# Mutating a minibinder against an Hpt domain-containing protein from Rhodobacterales

Target sequence: MIDWNRIRELRDEIGAEDFAEVAEMFVSEVDSSIDALRGGPDMGTLAEDLHFLKGSALNLGFAELSNQCQQGETAARGGHPETVDVQSIVAVYDASRQEFLNSALVKGAA

Starting binder sequence: SLSPADRALIILYNQPDKDDPNVEETVEEAVEIAQEILEELEKNGKKSERAMKALLFVILFILYLSESKEVKEIATKVLKEFLRVRN

Computed backbone of the complex, before any changes:
Amino acid sequence: MIDWNRIRELRDEIGAEDFAEVAEMFVSEVDSSIDALRGGPDMGTLAEDLHFLKGSALNLGFAELSNQCQQGETAARGGHPETVDVQSIVAVYDASRQEFLNSALVKGAA
Amino acid sequence: SLSPADRALIILYNQPDKDDPNVEETVEEAVEIAQEILEELEKNGKKSERAMKALLFVILFILYLSESKEVKEIATKVLKEFLRVRN
């Protein structure tokens, strides 16, 4: 579900002393994007919204979320935005978010 | 004309894949935009949430996509200054 090697790489690049703060800020902003999907996706912008979320997921190492976003983006660009399982995407994010924020890499630095 | 934050969000919504031939050009643009956003945040007495979001996301985008140690060092310097300015 999570690419922990990516998260450790990011922590090393940013510095362990700042990583928890950056991680919490990043998750807070991704939360806003996910909340917009919860509230009802805009079928006209869904491909772009999923592309943004895929990039955010890759940056944070949320590998399963990024896979789900890629599948959804492909379907939406193919003319089938109504087939995208937004609730599954939200659920995968919620699970990944919980695992990430409870990890020693984030929680231990707080 | 578009703000640096708007330009960053456009890049993020059109983020290239890691193997895209345009990655290097996009990363160079993102670095310039990140520096512009930071300058804007340093000048404003009240920090724009949109600008702070854009800066955070574009820095992490640079760190993910760039293979250049020098570029990553620039991005992390901008990030650390952002954290100081935010507080």

Every structure and binding outcome described here is computed rather than measured.

## K72R, L79K and L83G

With the binder mutations K72R, L79K and L83G, predicted affinity falls sharply. In the fourth helix, L79 gives up hydrophobic packing on target I14 and V22 for a lysine salt bridge to target D18, while G83 loses leucine's contacts altogether. R72 still pairs with target E13 but approaches the positively charged target R6. Lost packing and repulsion could both contribute, and the starting design stays.

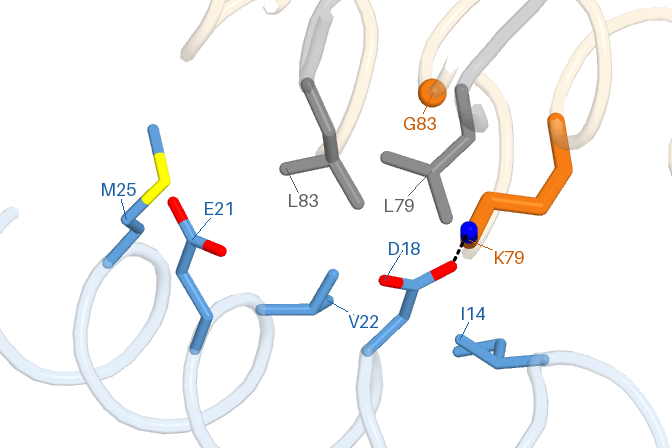
L79K and L83G near target I14, D18, E21 and V22, with old side chains in gray, new ones in orange and target residues in blue. Only one of the repeated predictions is pictured each time, with dashes for its possible hydrogen bonds; the text counts only contacts that most of the models share.

## Y64K

Y64K improves predicted binding, making this variant the best design so far. In the binder's third helix, tyrosine rests against target R6, L58 and N59, whereas lysine touches only R6 and N59. The contacts do not explain the gain.

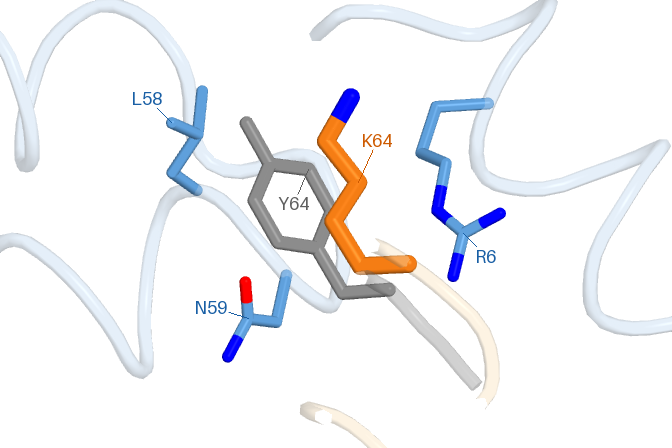
Y64K beside target R6, L58 and N59.

## L56I, F57V and K64F

Combining L56I, F57V and K64F reduces predicted binding, so none is kept. I56 still meets target M25 and F26, V57 still meets target F26, E29 and F52, and F64 reaches target L58. The β-branched isoleucine and valine may fit less snugly and suit the third helix less well, although no mutation is isolated.

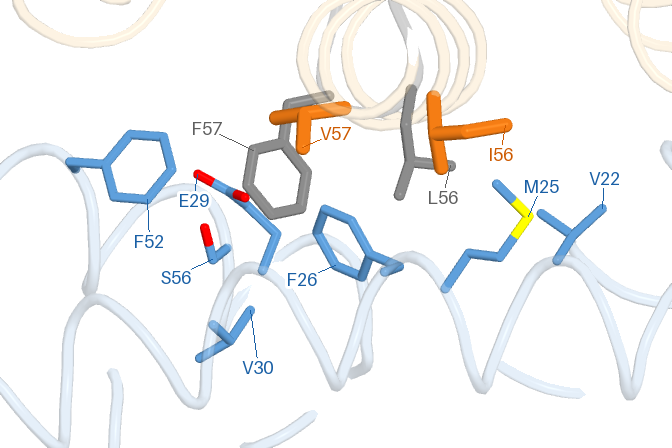
F57V and L56I with target M25, F26, E29 and F52.

## F57L

Predicted affinity falls with F57L alone, and phenylalanine stays. Its ring spans target F26, E29 and F52, while leucine reaches only F26. Hydrophobicity by itself seems insufficient where a broad side chain can bridge the target's aromatic rings.

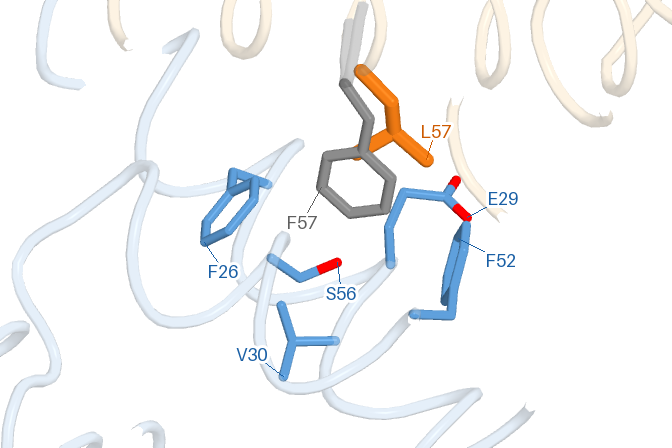
F57L near target F26, E29 and F52.

## T76S

T76S reduces predicted binding and is dropped. Threonine, in the binder's fourth helix, only grazes target E13 and I14; serine forms a hydrogen bond to the E13 backbone. That bond apparently does not make up for removing a methyl group near the nonpolar I14.

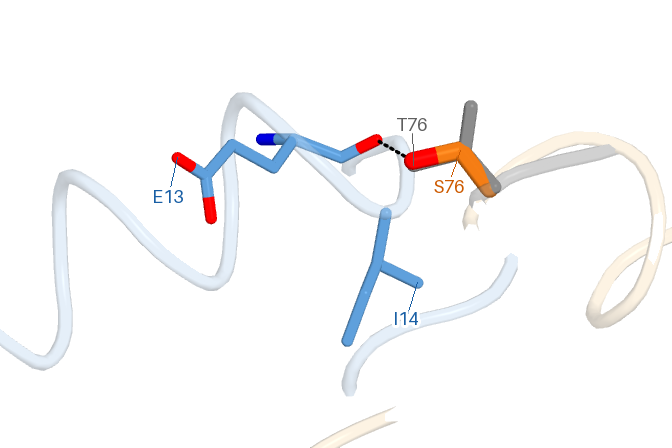
T76S beside target E13 and I14.

## L60V and L63D

Under L60V and L63D, predicted affinity falls steeply, and both leucines stay. V60 preserves packing on target L10 and F26. D63, however, replaces contact with target L10 and I14 by a salt bridge to target R6, and lies near the like-charged target E13. A carboxylate beside this hydrophobic patch is a plausible cause, though valine may share the blame.

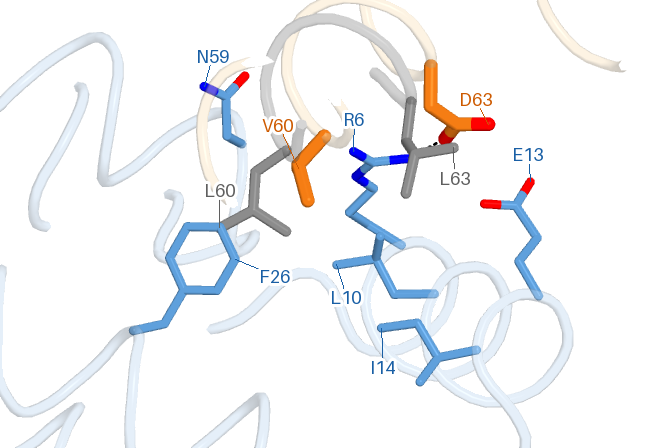
L60V and L63D among target R6, L10, E13, I14 and F26.

## T76I and R86I

T76I with R86I raises predicted affinity, and both join Y64K in the best design so far. I76 packs against target E13 and I14, which threonine only brushed. I86 keeps contact with target M25 but gives up arginine's salt bridge to target E21. Added nonpolar packing would fit the earlier T76S result, but the credit cannot be divided between the mutations.

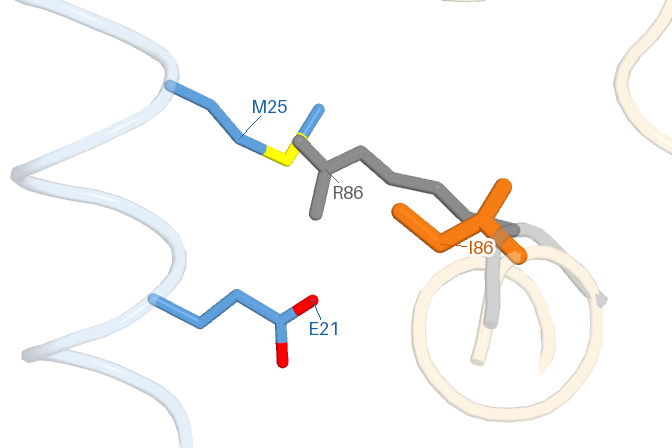
R86I beside target E21 and M25.

## Q35E, K64Y and K69E

Predicted binding is greatly reduced by Q35E, K64Y and K69E, which are all discarded. Y64 touches target R6, L58 and N59, as lysine does in the best design so far, and removes a positive charge near R6. Binder positions 35 and 69 make no lasting target contact. Their added negative charge might be unfavorable toward this acidic target, but direct contacts offer little explanation.

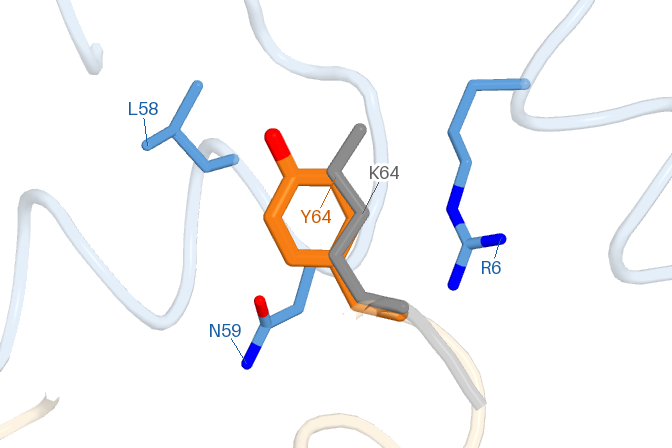
K64Y with target R6, L58 and N59.

## N44S

N44S leaves predicted binding essentially unchanged and is not adopted. The residue lies in a binder loop where neither side chain holds a contact with the target.

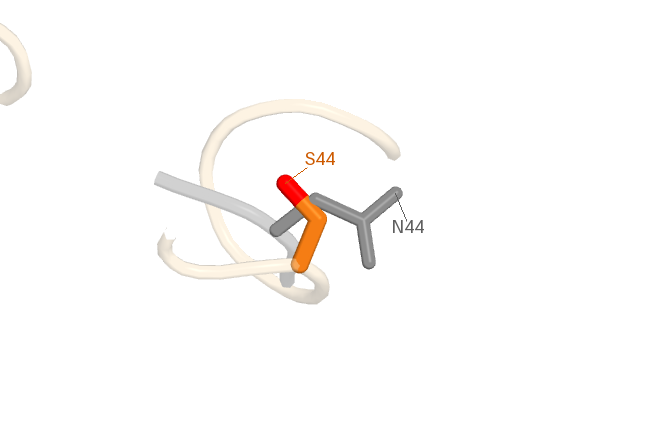
N44S, with no target residue near enough to draw.

## K64N, L79Y and K80F

With K64N, L79Y and K80F, predicted affinity falls markedly, and the variant is set aside. N64 hydrogen-bonds to target N59 but leaves L58, and Y79 retains packing on target I14 and V22. F80 can make neither lysine's salt bridge to target D18 nor its hydrogen bond to the target I14 backbone. Losing these polar links may explain part of the decline.

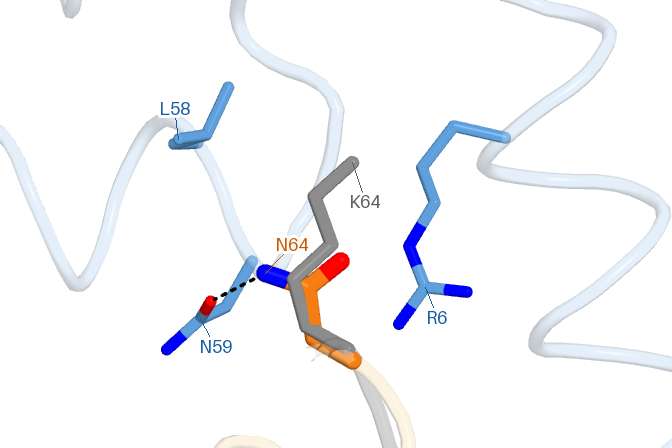
K64N near target R6, L58 and N59.

## T26I, K64Y and L65A

T26I, K64Y and L65A together improve predicted binding and give a new best design so far. Y64 packs on target R6, L58 and N59 without lysine's repulsion from R6. Binder I26, in the second helix, stays away from the target, and A65 loses only a glancing contact with target N59.

Because K64Y also appears in an unfavorable variant, and its reverse was favorable earlier, tyrosine cannot simply take the credit. The other mutations may adjust the binder's own helix packing, which these contacts do not reveal.

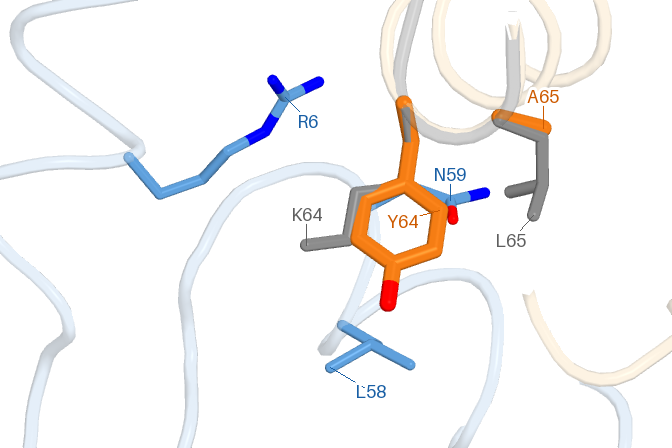
K64Y and L65A beside target R6, L58 and N59.

## F57Y

F57Y sharply reduces predicted binding and is not kept. Binder F57 now sits among target F26, E29, V30, F52 and S56; tyrosine loses V30 and S56. The added hydroxyl probably crowds this largely nonpolar site or is costly to bury there.

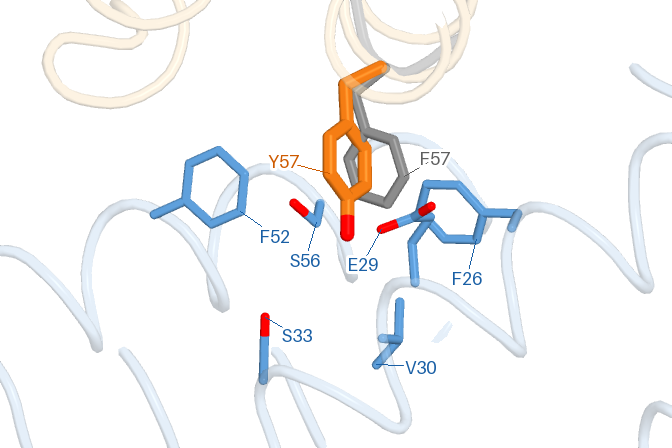
F57Y among target F26, E29, V30, F52 and S56.

## E49Q

Predicted binding is about the same with E49Q, so glutamate remains. In the binder's third helix, E49 has no stable target contact, and glutamine merely skims target E29. The charge here seems to matter little.

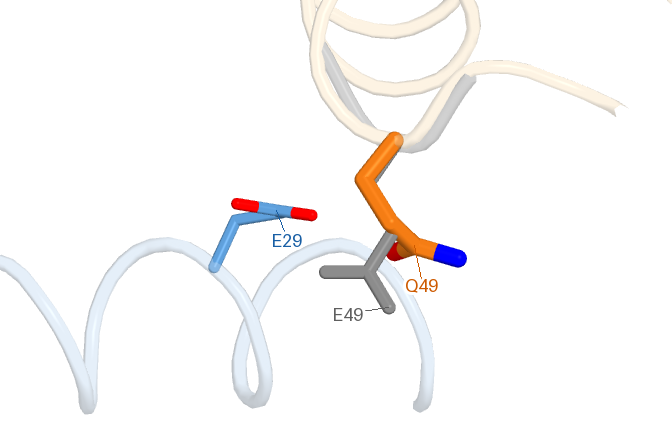
E49Q near target E29.

## F57N, Y64N and I76R

F57N, Y64N and I76R bring a large fall in predicted affinity, and none is retained. N57 hydrogen-bonds to target S56 but loses target F26, E29 and V30. N64 bonds to target R6 and N59 but leaves L58, while R76 loses target I14. The new hydrogen bonds appear to be poor compensation for so much nonpolar contact.

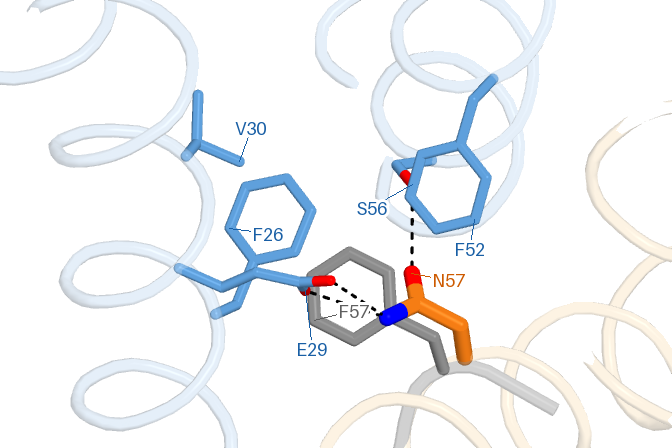
F57N with target F26, V30, F52 and S56.

## L83D

With L83D, predicted affinity falls a long way, so leucine stays. Binder L83 lies against target D18 and E21, whereas aspartate places its negative charge close to E21. Repulsion and the loss of leucine's nonpolar bulk are likely contributors.

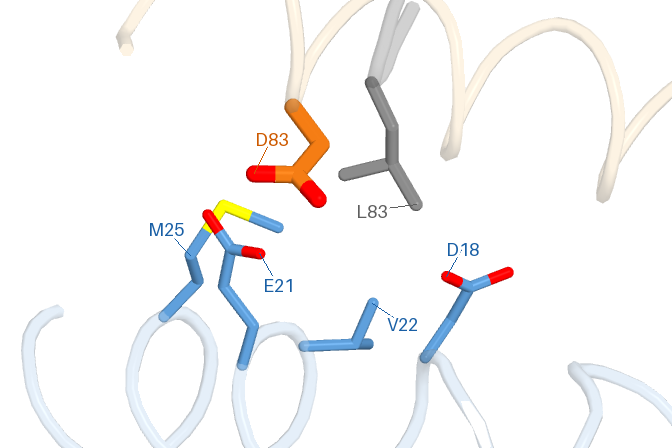
L83D near target D18, E21 and M25.

## L83H and N87Y

L83H and N87Y strongly reduce predicted binding and are both dropped. H83 touches target M25 instead of D18 and E21, and Y87, at the binder's C terminus, loses asparagine's hydrogen bond to E21. The whole binder shifts, taking its Y13 away from target E48 and F52, so the cost may extend well beyond the mutated positions.

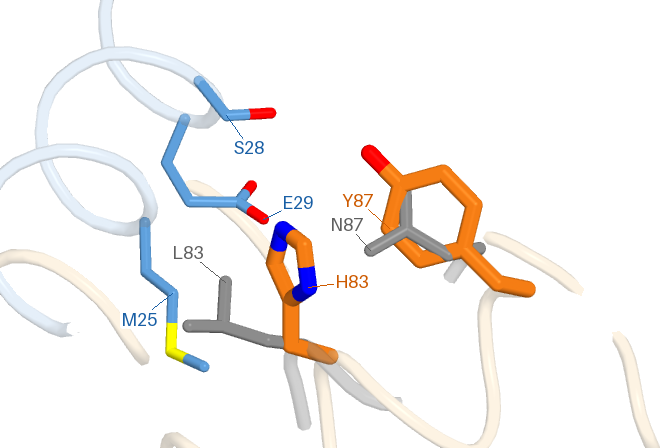
L83H and N87Y near target M25, S28 and E29, with the old binder superimposed on the new pose.

## E25K, L56F and F57L

The combination of E25K, L56F and F57L leaves predicted affinity roughly level, and the best design so far stands. L57 retains only target F52, but F56 extends from target M25 to V22 and F26. The new ring may offset the missing one, since F57L alone was unfavorable earlier. Binder K25 makes no persistent target contact, although its charge could also contribute.

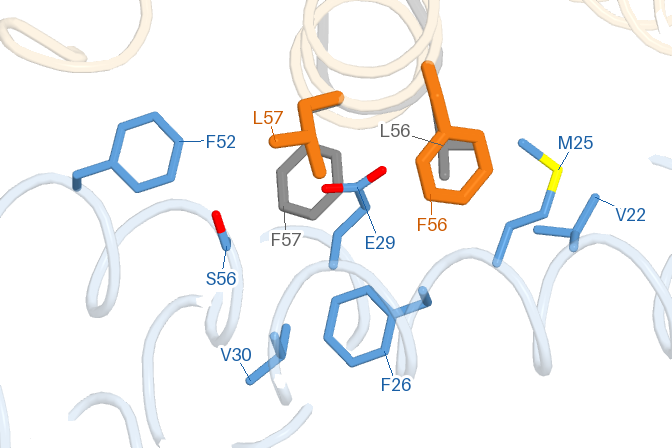
F57L and L56F with target V22, M25, F26 and F52.

## Q15N

Q15N causes predicted affinity to fall steeply and is discarded. From a binder loop, glutamine packs on target G55 and hydrogen-bonds to target N59, while its backbone bonds to target H51. Asparagine only rests against H51. The same amide on a chain one methylene shorter apparently cannot maintain this network.

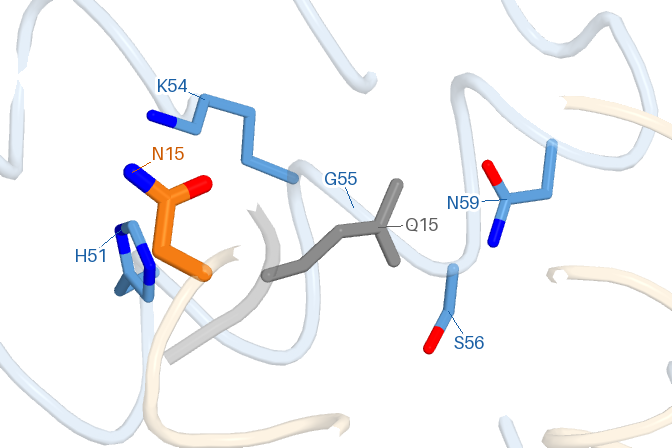
Q15N near target H51, G55 and N59.

## L63I and I76R

Predicted binding is reduced with L63I and I76R, and neither is carried forward. I63 touches target E13 instead of L10 and I14. R76 forms a salt bridge with target E17 and a hydrogen bond to the target I14 backbone, but binder K80 loses its own bond to that backbone. The polar gains seem not to repay the disturbed hydrophobic packing.

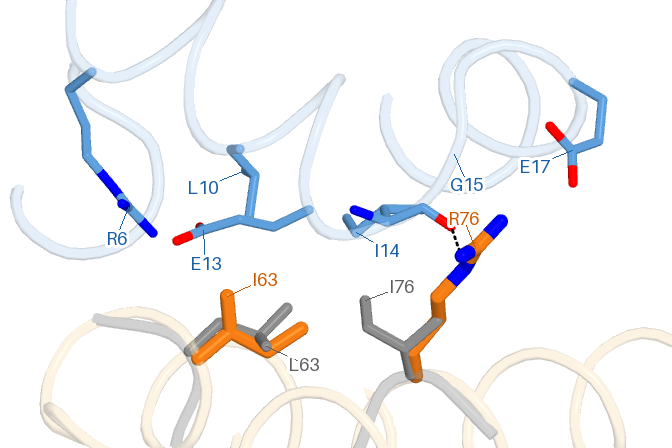
L63I and I76R among target L10, E13, I14 and E17.

## What this target wants from a binder

The best design overall differs from the start by T26I, L65A, T76I and R86I, with position 64 back to tyrosine. Its predicted binding is much improved, and its interface is modelled with confidence.

Final binder sequence: SLSPADRALIILYNQPDKDDPNVEEIVEEAVEIAQEILEELEKNGKKSERAMKALLFVILFILYASESKEVKEIAIKVLKEFLRVIN

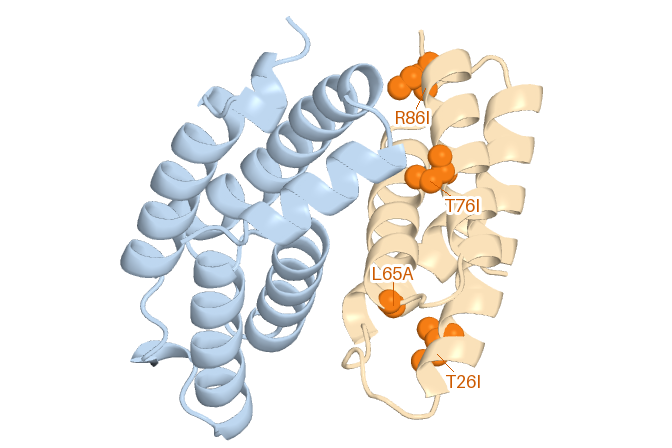
The final complex, with the target in pale blue, the binder in pale orange and side chains that differ from the start as orange spheres.

The predictions favor a hydrophobic center built around binder F57, which bridges target F26 and F52. Leucine, tyrosine and asparagine all cover less of this site, and leucine holds level only in a variant that also has F56. Nearby, binder L12 and Y13 lie on target F52, and L60 on target F26. Binder L63, I76 and L79 cover target L10, I14 and V22, while L56, F82 and I86 meet target M25. Support for most of these nonpolar residues comes from combined mutations or contacts alone.

Around this center, the predictions favor glutamine at binder position 15 for its reach to target N59, and leucine at 83. Binder K72 and K80 complement target E13 and D18, and N87 bonds to target E21. Position 64 accommodates tyrosine or lysine, depending on the surrounding sequence.

The predictions argue against shortening Q15, adding a hydroxyl to F57, shrinking residue 76, or placing acidic side chains near target E13 and E21. Variants that trade nonpolar packing for a new hydrogen bond or salt bridge repeatedly lose predicted affinity.